The target is an acyl dehydratase from Albimonas, or possibly one domain of it. Its site is an exposed beta strand beside a patch of aromatic and methionine side chains.

Target sequence: MTDLRPPVWFEDLTPGTVIKTAGATMTEGQIIEFAMRWDPQPFHIDVEAAKESMFGGLAASGFHTMLTAFRLLHATNFMYPAGQGSGGMESLRWLIPVRPGDTIRMECEVTDARVLKSKPHMGVCAFHYHVYNQRDEQVMDWKASAFYLRRPENRPGNRPEGGTAAGAAAE

The starting design is a minibinder of 73 residues: SNEKTFEFELEFPFDGEMKTYRFTFTARRVNRKSPDGKEEPVLEMELKAIGGPAPFEAMAEAWSLAMFLLAMS

Modelled complex:
């Protein structure tokens, strides 16, 4: 059986790696429905009130945009099997409103990767997430990290050669 | 001015303890050129966790509070 989405381990997420997603169109109905459930600000649910708001018109909740982009990223299988949860978020920027009919896509950049001293079977990867619209304008970005397991053969005490990385490495 | 900044703290549970998370939120009006060459005023906003990263749930609550503070300003 051919696996078209190979497993992703800590060692595959090197700084400078960029993961690109497909696009998704955000409709007025989706924007209102999401916001009515999860972020019921007038400028996300009431087209008339939104015209007089600081956004100058109906805009998608920032959470809706973020979660939509993150769902697109999951289609790349970037968390399986090694993803071990969040290391937290450092920053979040909302740069351009997402309007009904806009199509968004994401580019996820690995900015740092390091093995955890206290848990050397895994590392932490830092990501910078960039969300773009159909005009290639950056509408949103955020910085966050996640923990990833190392490949089984690279974990302390699990090496096939019987040695440590420093003592057994052929390279 | 074209820029507003709020600093605030939120208490949020983590590992069975209430932890304090600190944030700065900045909103700034800027003129940006779109790809078609038009200059348009936009509101750029940044929420930043101070002293280290915060859980997503704390960031989401902080963002909601920041939007409320901005609307009231």
């Amino acid at each position: 059986m051919t696996d078209l989405r190979p497993p992703v381990w800590f060692e595959d997420l090197t700084p400078g790696t960029v993961i690109k997603t497909a696009g998704a169109t955000m409709t007025e109905g989706q924007i209102i429905e999401f916001a009515m459930r999860w972020d019921p600000q007038p400028f996300h649910i009431d087209v008339e009130a939104a015209k007089e708001s600081m956004f100058g018109g109906l805009a998608a909740s920032g959470f809706h945009t973020m979660l939509t982009a993150f769902r697109l990223l999951h289609a790349t299988n970037f968390m399986y099997p090694a993803g071990q949860g969040s290391g937290g978020m450092e920053s979040l920027r909302w740069l351009i409103p997402v309007r009904p009919g806009d199509t968004i896509r994401m580019e996820c950049e690995v900015t740092d990767a390091r093995v955890l001293k206290s848990k050397p079977h895994m590392g932490v990867c830092a990501f910078h997430y960039h969300v773009y619209n159909q005009r290639d304008e950056q509408v949103m970005d955020w910085k966050a990290s996640a923990f990833y397991l190392r490949r089984p053969e690279n974990r302390p005490g699990n090496r096939p050669e019987g040695g440590t990385a420093a003592g057994a490495a052929a390279e | 001015s074209n820029e507003k900044t709020f600093e605030f703290e939120l208490e949020f549970p983590f590992d069975g303890e209430m932890k304090t998370y600190r944030f700065t939120f900045t909103a700034r009006r800027v003129n940006r050129k779109s790809p078609d060459g038009k200059e348009e005023p936009v509101l750029e906003m940044e929420l930043k966790a101070i002293g280290g990263p915060a859980p997503f749930e704390a960031m989401a609550e902080a963002w909601s509070l920041a939007m409320f503070l901005l609307a009231m300003s």

All structures and binding outcomes here are computational estimates, and none has been measured.

At the start, the binder's third strand pairs with the target's strand, with backbone hydrogen bonds from binder Met45, Leu47 and Ala49 to target Trp94, Leu92 and Glu90. The binder's helix lies alongside, covering target residues including Phe55, Phe63, Met66 and Met89. Each mutant is made from the running best and compared with it.

Q: Might changing binder leucine 43 to methionine and phenylalanine 56 to lysine be expected to give poorer binding?

A: Yes, far poorer binding is expected. Binder Leu43 originally rests on target Met54, and Phe56 on target Met66 and Met89. The mutant cannot be placed reliably. A charge among those methionines is plausibly costly, though neither mutation is tested alone.

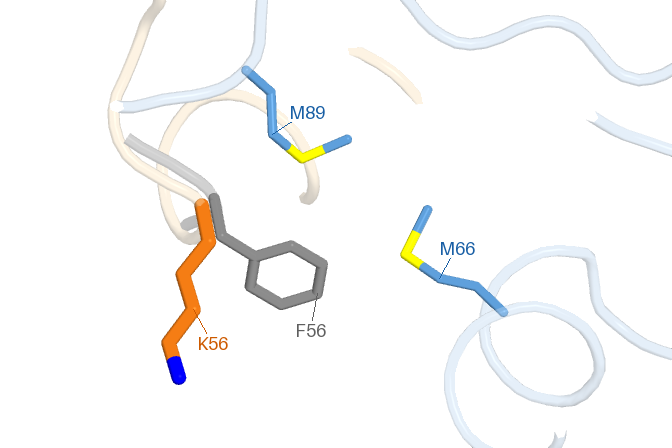
Phenylalanine 56 to lysine, overlaid on the earlier pose, with the old side chain gray, the new one orange, and target Met66 and Met89 blue. The close-ups each come from a single predicted structure, whose polar contacts are dashed; the description keeps to bonds found in a majority of the models.

Q: How would you rate binder glutamate 46 to glutamine with leucine 47 to tyrosine?

A: Very harmful, by prediction. In the starting design, binder Glu46 lies against target Arg93, and Leu47 pairs with target Leu92. No dependable arrangement emerges for the mutant. A bulky tyrosine may crowd the paired strands, and glutamine gives up a charge complementary to the arginine.

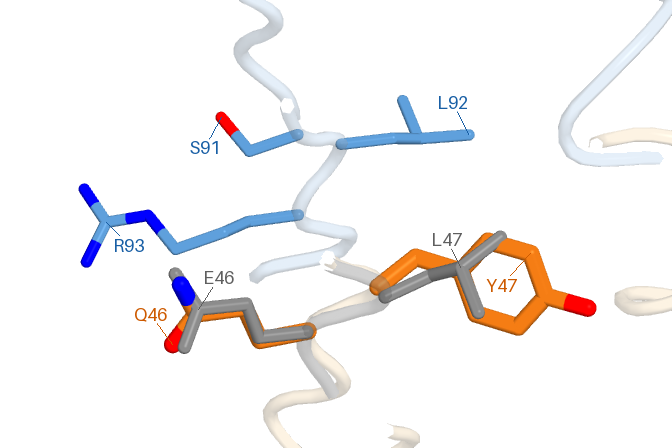
Leucine 47 to tyrosine and glutamate 46 to glutamine, with target Ser91, Leu92 and Arg93.

Q: Does changing binder proline 35 to asparagine and glutamate 44 to tyrosine disrupt association?

A: No, predicted association is about the same, and the starting design stays. Binder Pro35 touches target Arg135 and Glu137; Asn35 hydrogen-bonds to both, while neighbouring Asp36 reaches that arginine. Binder residue 44 meets target Leu95 either way. The new bonds may merely replace bonds to water.

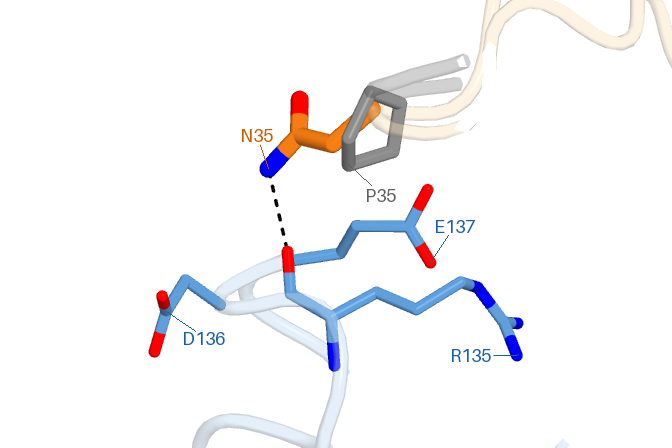
Proline 35 to asparagine, with target Arg135, Asp136 and Glu137.

Q: Could you say whether the binder attaches better after changing its glutamate 44 to arginine and alanine 60 to tyrosine?

A: Yes, it is predicted to attach better, and this becomes the running best. Binder Arg44 keeps the contact with target Leu95. On the binder's helix, Tyr60 touches target Phe63 as alanine does, but also hydrogen-bonds to the backbone of target Trp38. A ring with a polar tip plausibly suits this spot, although the credit cannot be divided between the mutations.

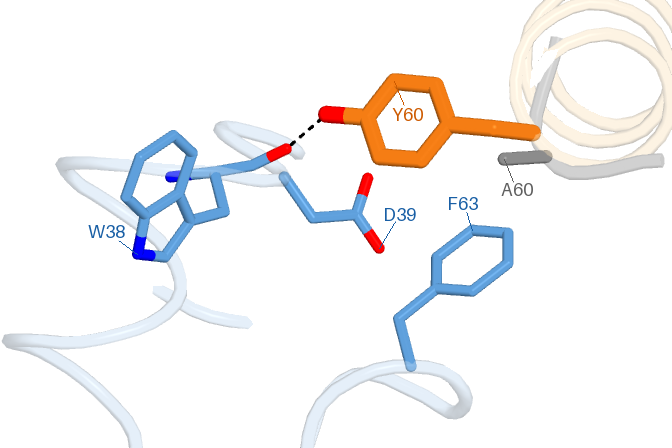
Alanine 60 to tyrosine, with target Trp38, Asp39 and Phe63.

Q: Does changing binder glutamate 46 to tryptophan and lysine 48 to proline strengthen binding?

A: No, modelled binding gets far weaker, with no trustworthy placement. Beforehand, binder Glu46 meets target Arg93, and Lys48 only grazes target Glu90 and Ser91. Proline lacks a backbone amide hydrogen and may distort the pairing strand, though replacing the glutamate could also matter.

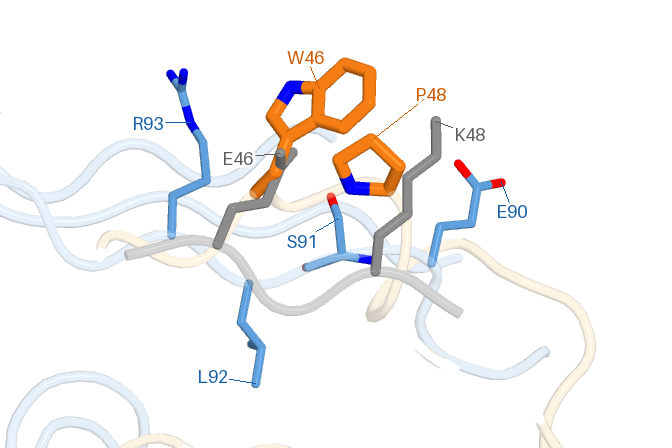
Glutamate 46 to tryptophan and lysine 48 to proline, overlaid on the earlier pose, with target Glu90 through Arg93.

Q: If the binder carried valine 42 to isoleucine and leucine 70 to isoleucine, would binding get stronger?

A: No, it is expected to stay about the same, so neither is kept. Binder Ile42 adds target Ile96 to valine's contact with Pro97, and binder residue 70 still rests on target Met54. Both swaps preserve the nonpolar chemistry.

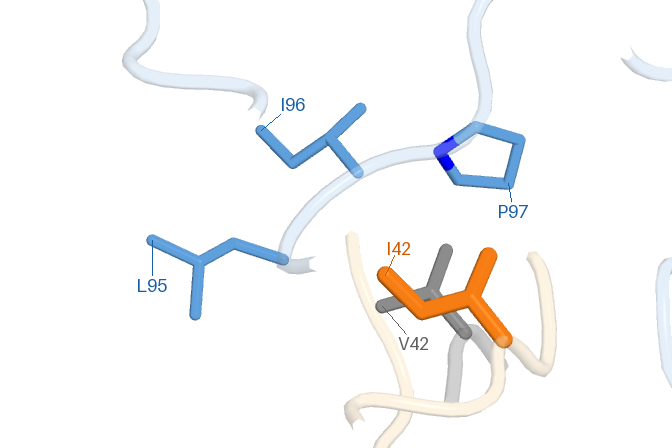
Valine 42 to isoleucine, with target Leu95, Ile96 and Pro97.

Q: Might changing binder methionine 45 to glutamine and tryptophan 63 to histidine be expected to give poorer binding?

A: No, far better binding is predicted, and both mutations join the running best. Binder Gln45 keeps the backbone bond and packing with target Trp94 but loses methionine's contact with target Phe55. Binder His63, like tryptophan, touches target Phe63 and Trp94. Elsewhere, binder Arg44 gains a hydrogen bond to the backbone of target Leu95, while binder Met67 eases off target Phe43. These contacts hardly explain so large a gain; perhaps the smaller ring lets the strand and helix settle better.

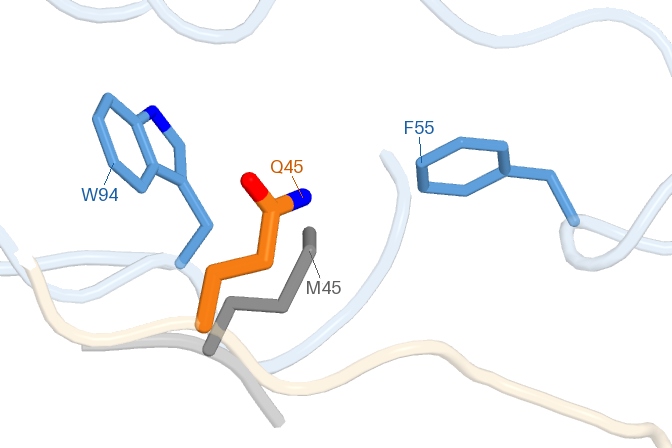
Methionine 45 to glutamine, with target Phe55 and Trp94.

Q: How would you rate binder leucine 43 to glutamine with methionine 67 to isoleucine?

A: Harmful, the prediction says. Binder Leu43 covers target Met54 and Phe55, whereas Gln43 holds only the methionine. Binder residue 67 goes from brushing target Phe43 to brushing target Gln41, and the salt bridge from binder Glu40 to target Arg99 disappears. Reduced nonpolar coverage is one possible cause.

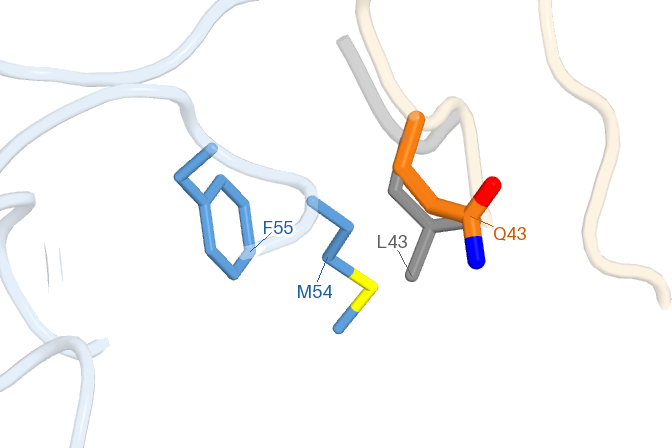
Leucine 43 to glutamine, with target Met54 and Phe55.

Q: Does changing binder arginine 44 to serine and alanine 54 to leucine disrupt association?

A: Yes, computed association is severely disrupted. Binder Ser44 loses arginine's hydrogen bond and only skims target Trp94 and Leu95. In the binder's loop, Leu54 retains the backbone bond to target Met89, but binder Met59 leaves target Ser91, suggesting that added bulk shifts the nearby helix.

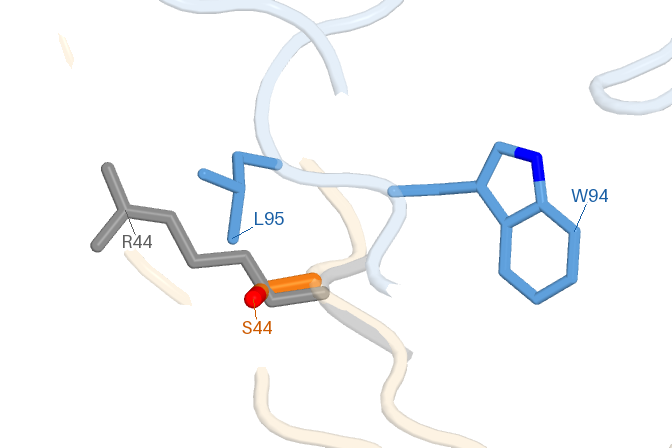
Arginine 44 to serine, with target Trp94 and Leu95.

Q: Could you say whether the binder attaches better after changing its leucine 43 to asparagine and alanine 54 to arginine?

A: No, it is predicted to attach far less well. Binder Asn43 touches target Met54 and hydrogen-bonds to its backbone, but gives up target Phe55. Binder Arg54 keeps the backbone bond to target Met89, and binder Leu47 gains target Trp94, yet binder Met59 again loses target Ser91. The added contacts apparently fail to compensate.

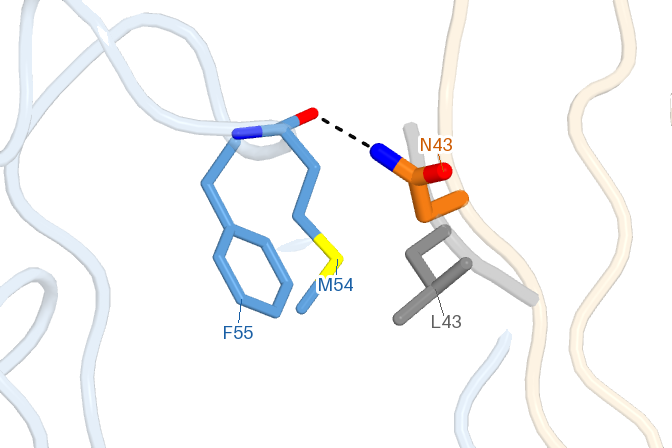
Leucine 43 to asparagine, with target Met54 and Phe55.

Q: Does changing binder leucine 43 to valine and alanine 54 to leucine strengthen binding?

A: No, predicted binding gets much weaker. The shorter binder Val43 reaches target Met54 but not Phe55. Binder Leu54 still bonds to target Met89, and once more binder Met59 parts from target Ser91. That recurring loss suggests little room at binder position 54, although it never changes alone.

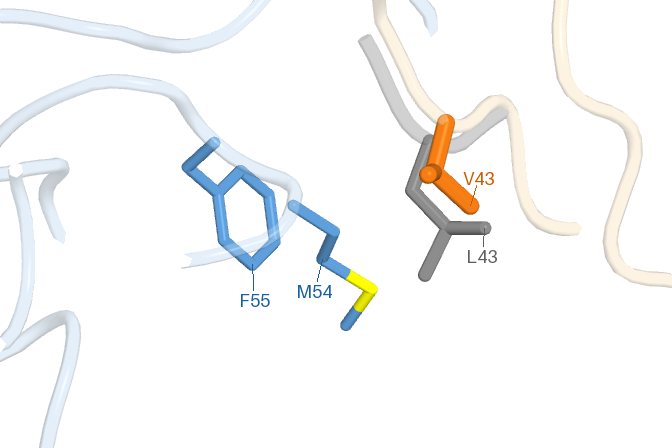
Leucine 43 to valine, with target Met54 and Phe55.

Q: If the binder carried methionine 59 to leucine and leucine 70 to lysine, would binding get stronger?

A: No, it is expected to weaken greatly. Binder Leu59 keeps target Met89 and Leu92 but misses Ser91, perhaps because a branched chain lacks methionine's reach. Binder Lys70 loses leucine's faint touch on target Met54, and binder Glu40 loses its bridge to target Arg99.

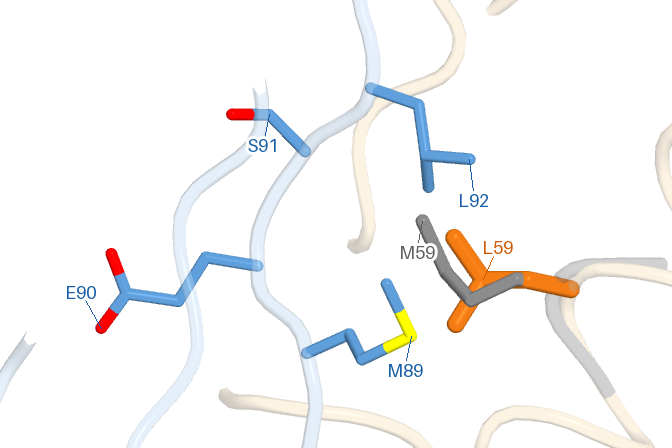
Methionine 59 to leucine, with target Met89 through Leu92.

Q: Might changing binder proline 41 to aspartate and glutamine 45 to isoleucine be expected to give poorer binding?

A: Yes, much poorer binding is expected. Binder Pro41 lightly touches target Met54, Phe55, Gly56 and Arg99, while Asp41 makes no lasting contact. Binder Ile45 preserves glutamine's contacts with target Trp94, and binder Lys48 settles onto target Ser91, but the bridge to target Arg99 breaks. Proline's rigidity may help position the start of the strand.

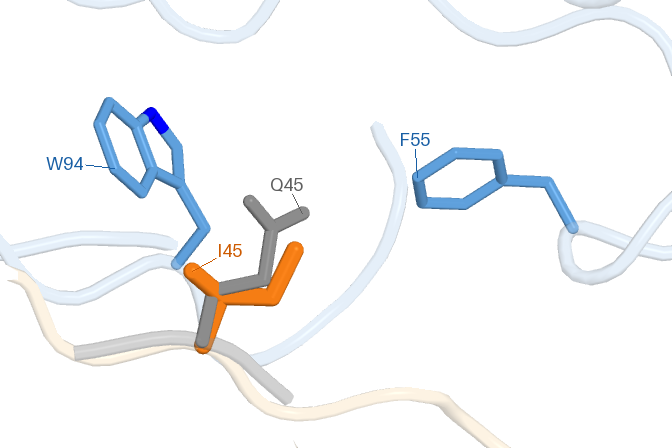
Glutamine 45 to isoleucine, with target Phe55 and Trp94.

Q: How would you rate binder valine 42 to isoleucine with proline 53 to lysine?

A: Roughly neutral, by prediction, so the running best stands. Binder residue 42 stays on target Pro97. Binder Lys53 keeps proline's contact with target Gly88, adds target Met89 and Ser145, and forms a salt bridge with target Glu90. The cost of restraining a flexible lysine may cancel the gain.

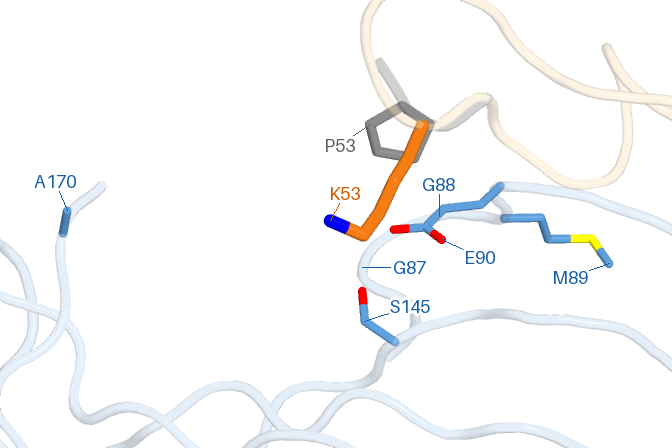
Proline 53 to lysine, with target Gly88, Met89, Glu90 and Ser145.

Q: Does changing binder glutamate 40 to arginine and arginine 44 to alanine disrupt association?

A: No, modelled association is essentially unchanged, and neither is carried forward. Binder Arg40 loses the bridge to target Arg99, and Ala44 loses the hydrogen bond and most contact with target Leu95. Binder Arg32 leaves target Glu137 and bonds to that leucine's backbone instead. Binder Leu43 gains a backbone bond to target Met54, while binder Pro35 leaves target Arg135. These polar contacts seem replaceable, so losing those of binder Glu40 or Arg44 may not by itself explain the earlier setbacks.

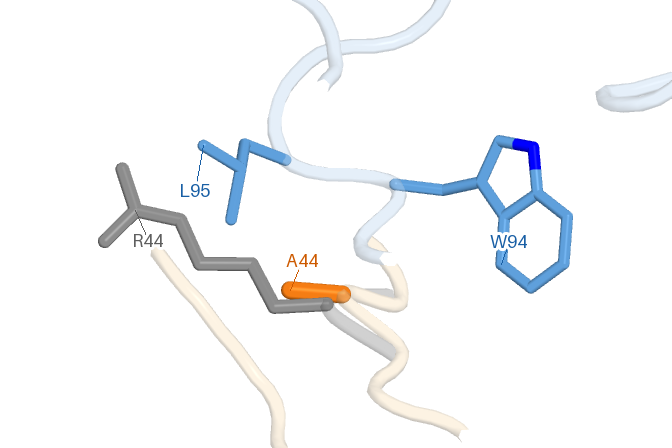
Arginine 44 to alanine, with target Trp94 and Leu95.

The best design overall carries glutamate 44 to arginine, methionine 45 to glutamine, alanine 60 to tyrosine and tryptophan 63 to histidine. It is predicted to bind far better than the start, with a confidently modelled interface.

Final sequence: SNEKTFEFELEFPFDGEMKTYRFTFTARRVNRKSPDGKEEPVLRQELKAIGGPAPFEAMYEAHSLAMFLLAMS

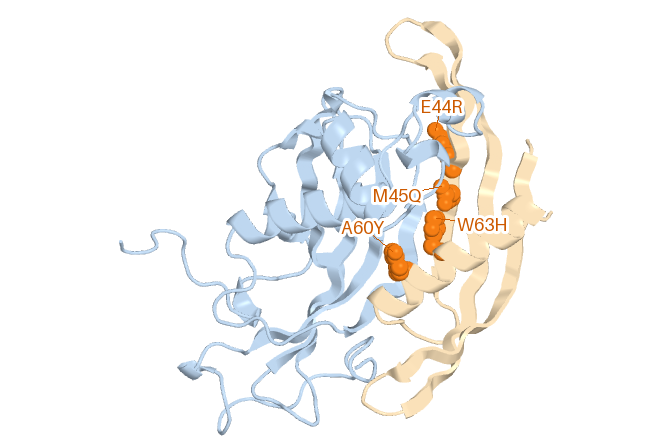
The final complex, with the target pale blue, the binder pale orange and the mutated side chains as orange spheres.

The predictions favor a binder whose positions 45, 47, 49 and 54 make backbone bonds to target Trp94, Leu92, Glu90 and Met89. Around these, they favor fitted nonpolar side chains: binder Leu43 across target Met54 and Phe55, binder Phe56 against target Phe63, Met66 and Met89, and binder Met59 reaching target Ser91. They also favor some polarity beside the target's aromatic rings, with binder Gln45 and His63 at target Trp94, and binder Tyr60 reaching the backbone of target Trp38, accompanied by binder Arg44. The evidence supports these four as two pairs.

The changes to avoid, each likewise seen only alongside another mutation, are a charge at binder position 56, bulk at 47 or 54, proline in the middle of the pairing strand, shorter or polar residues at 43, and replacement of binder Pro41, Glu46 or Met59. Extra hydrogen bonds and salt bridges from the binder's loops bring no clear predicted benefit.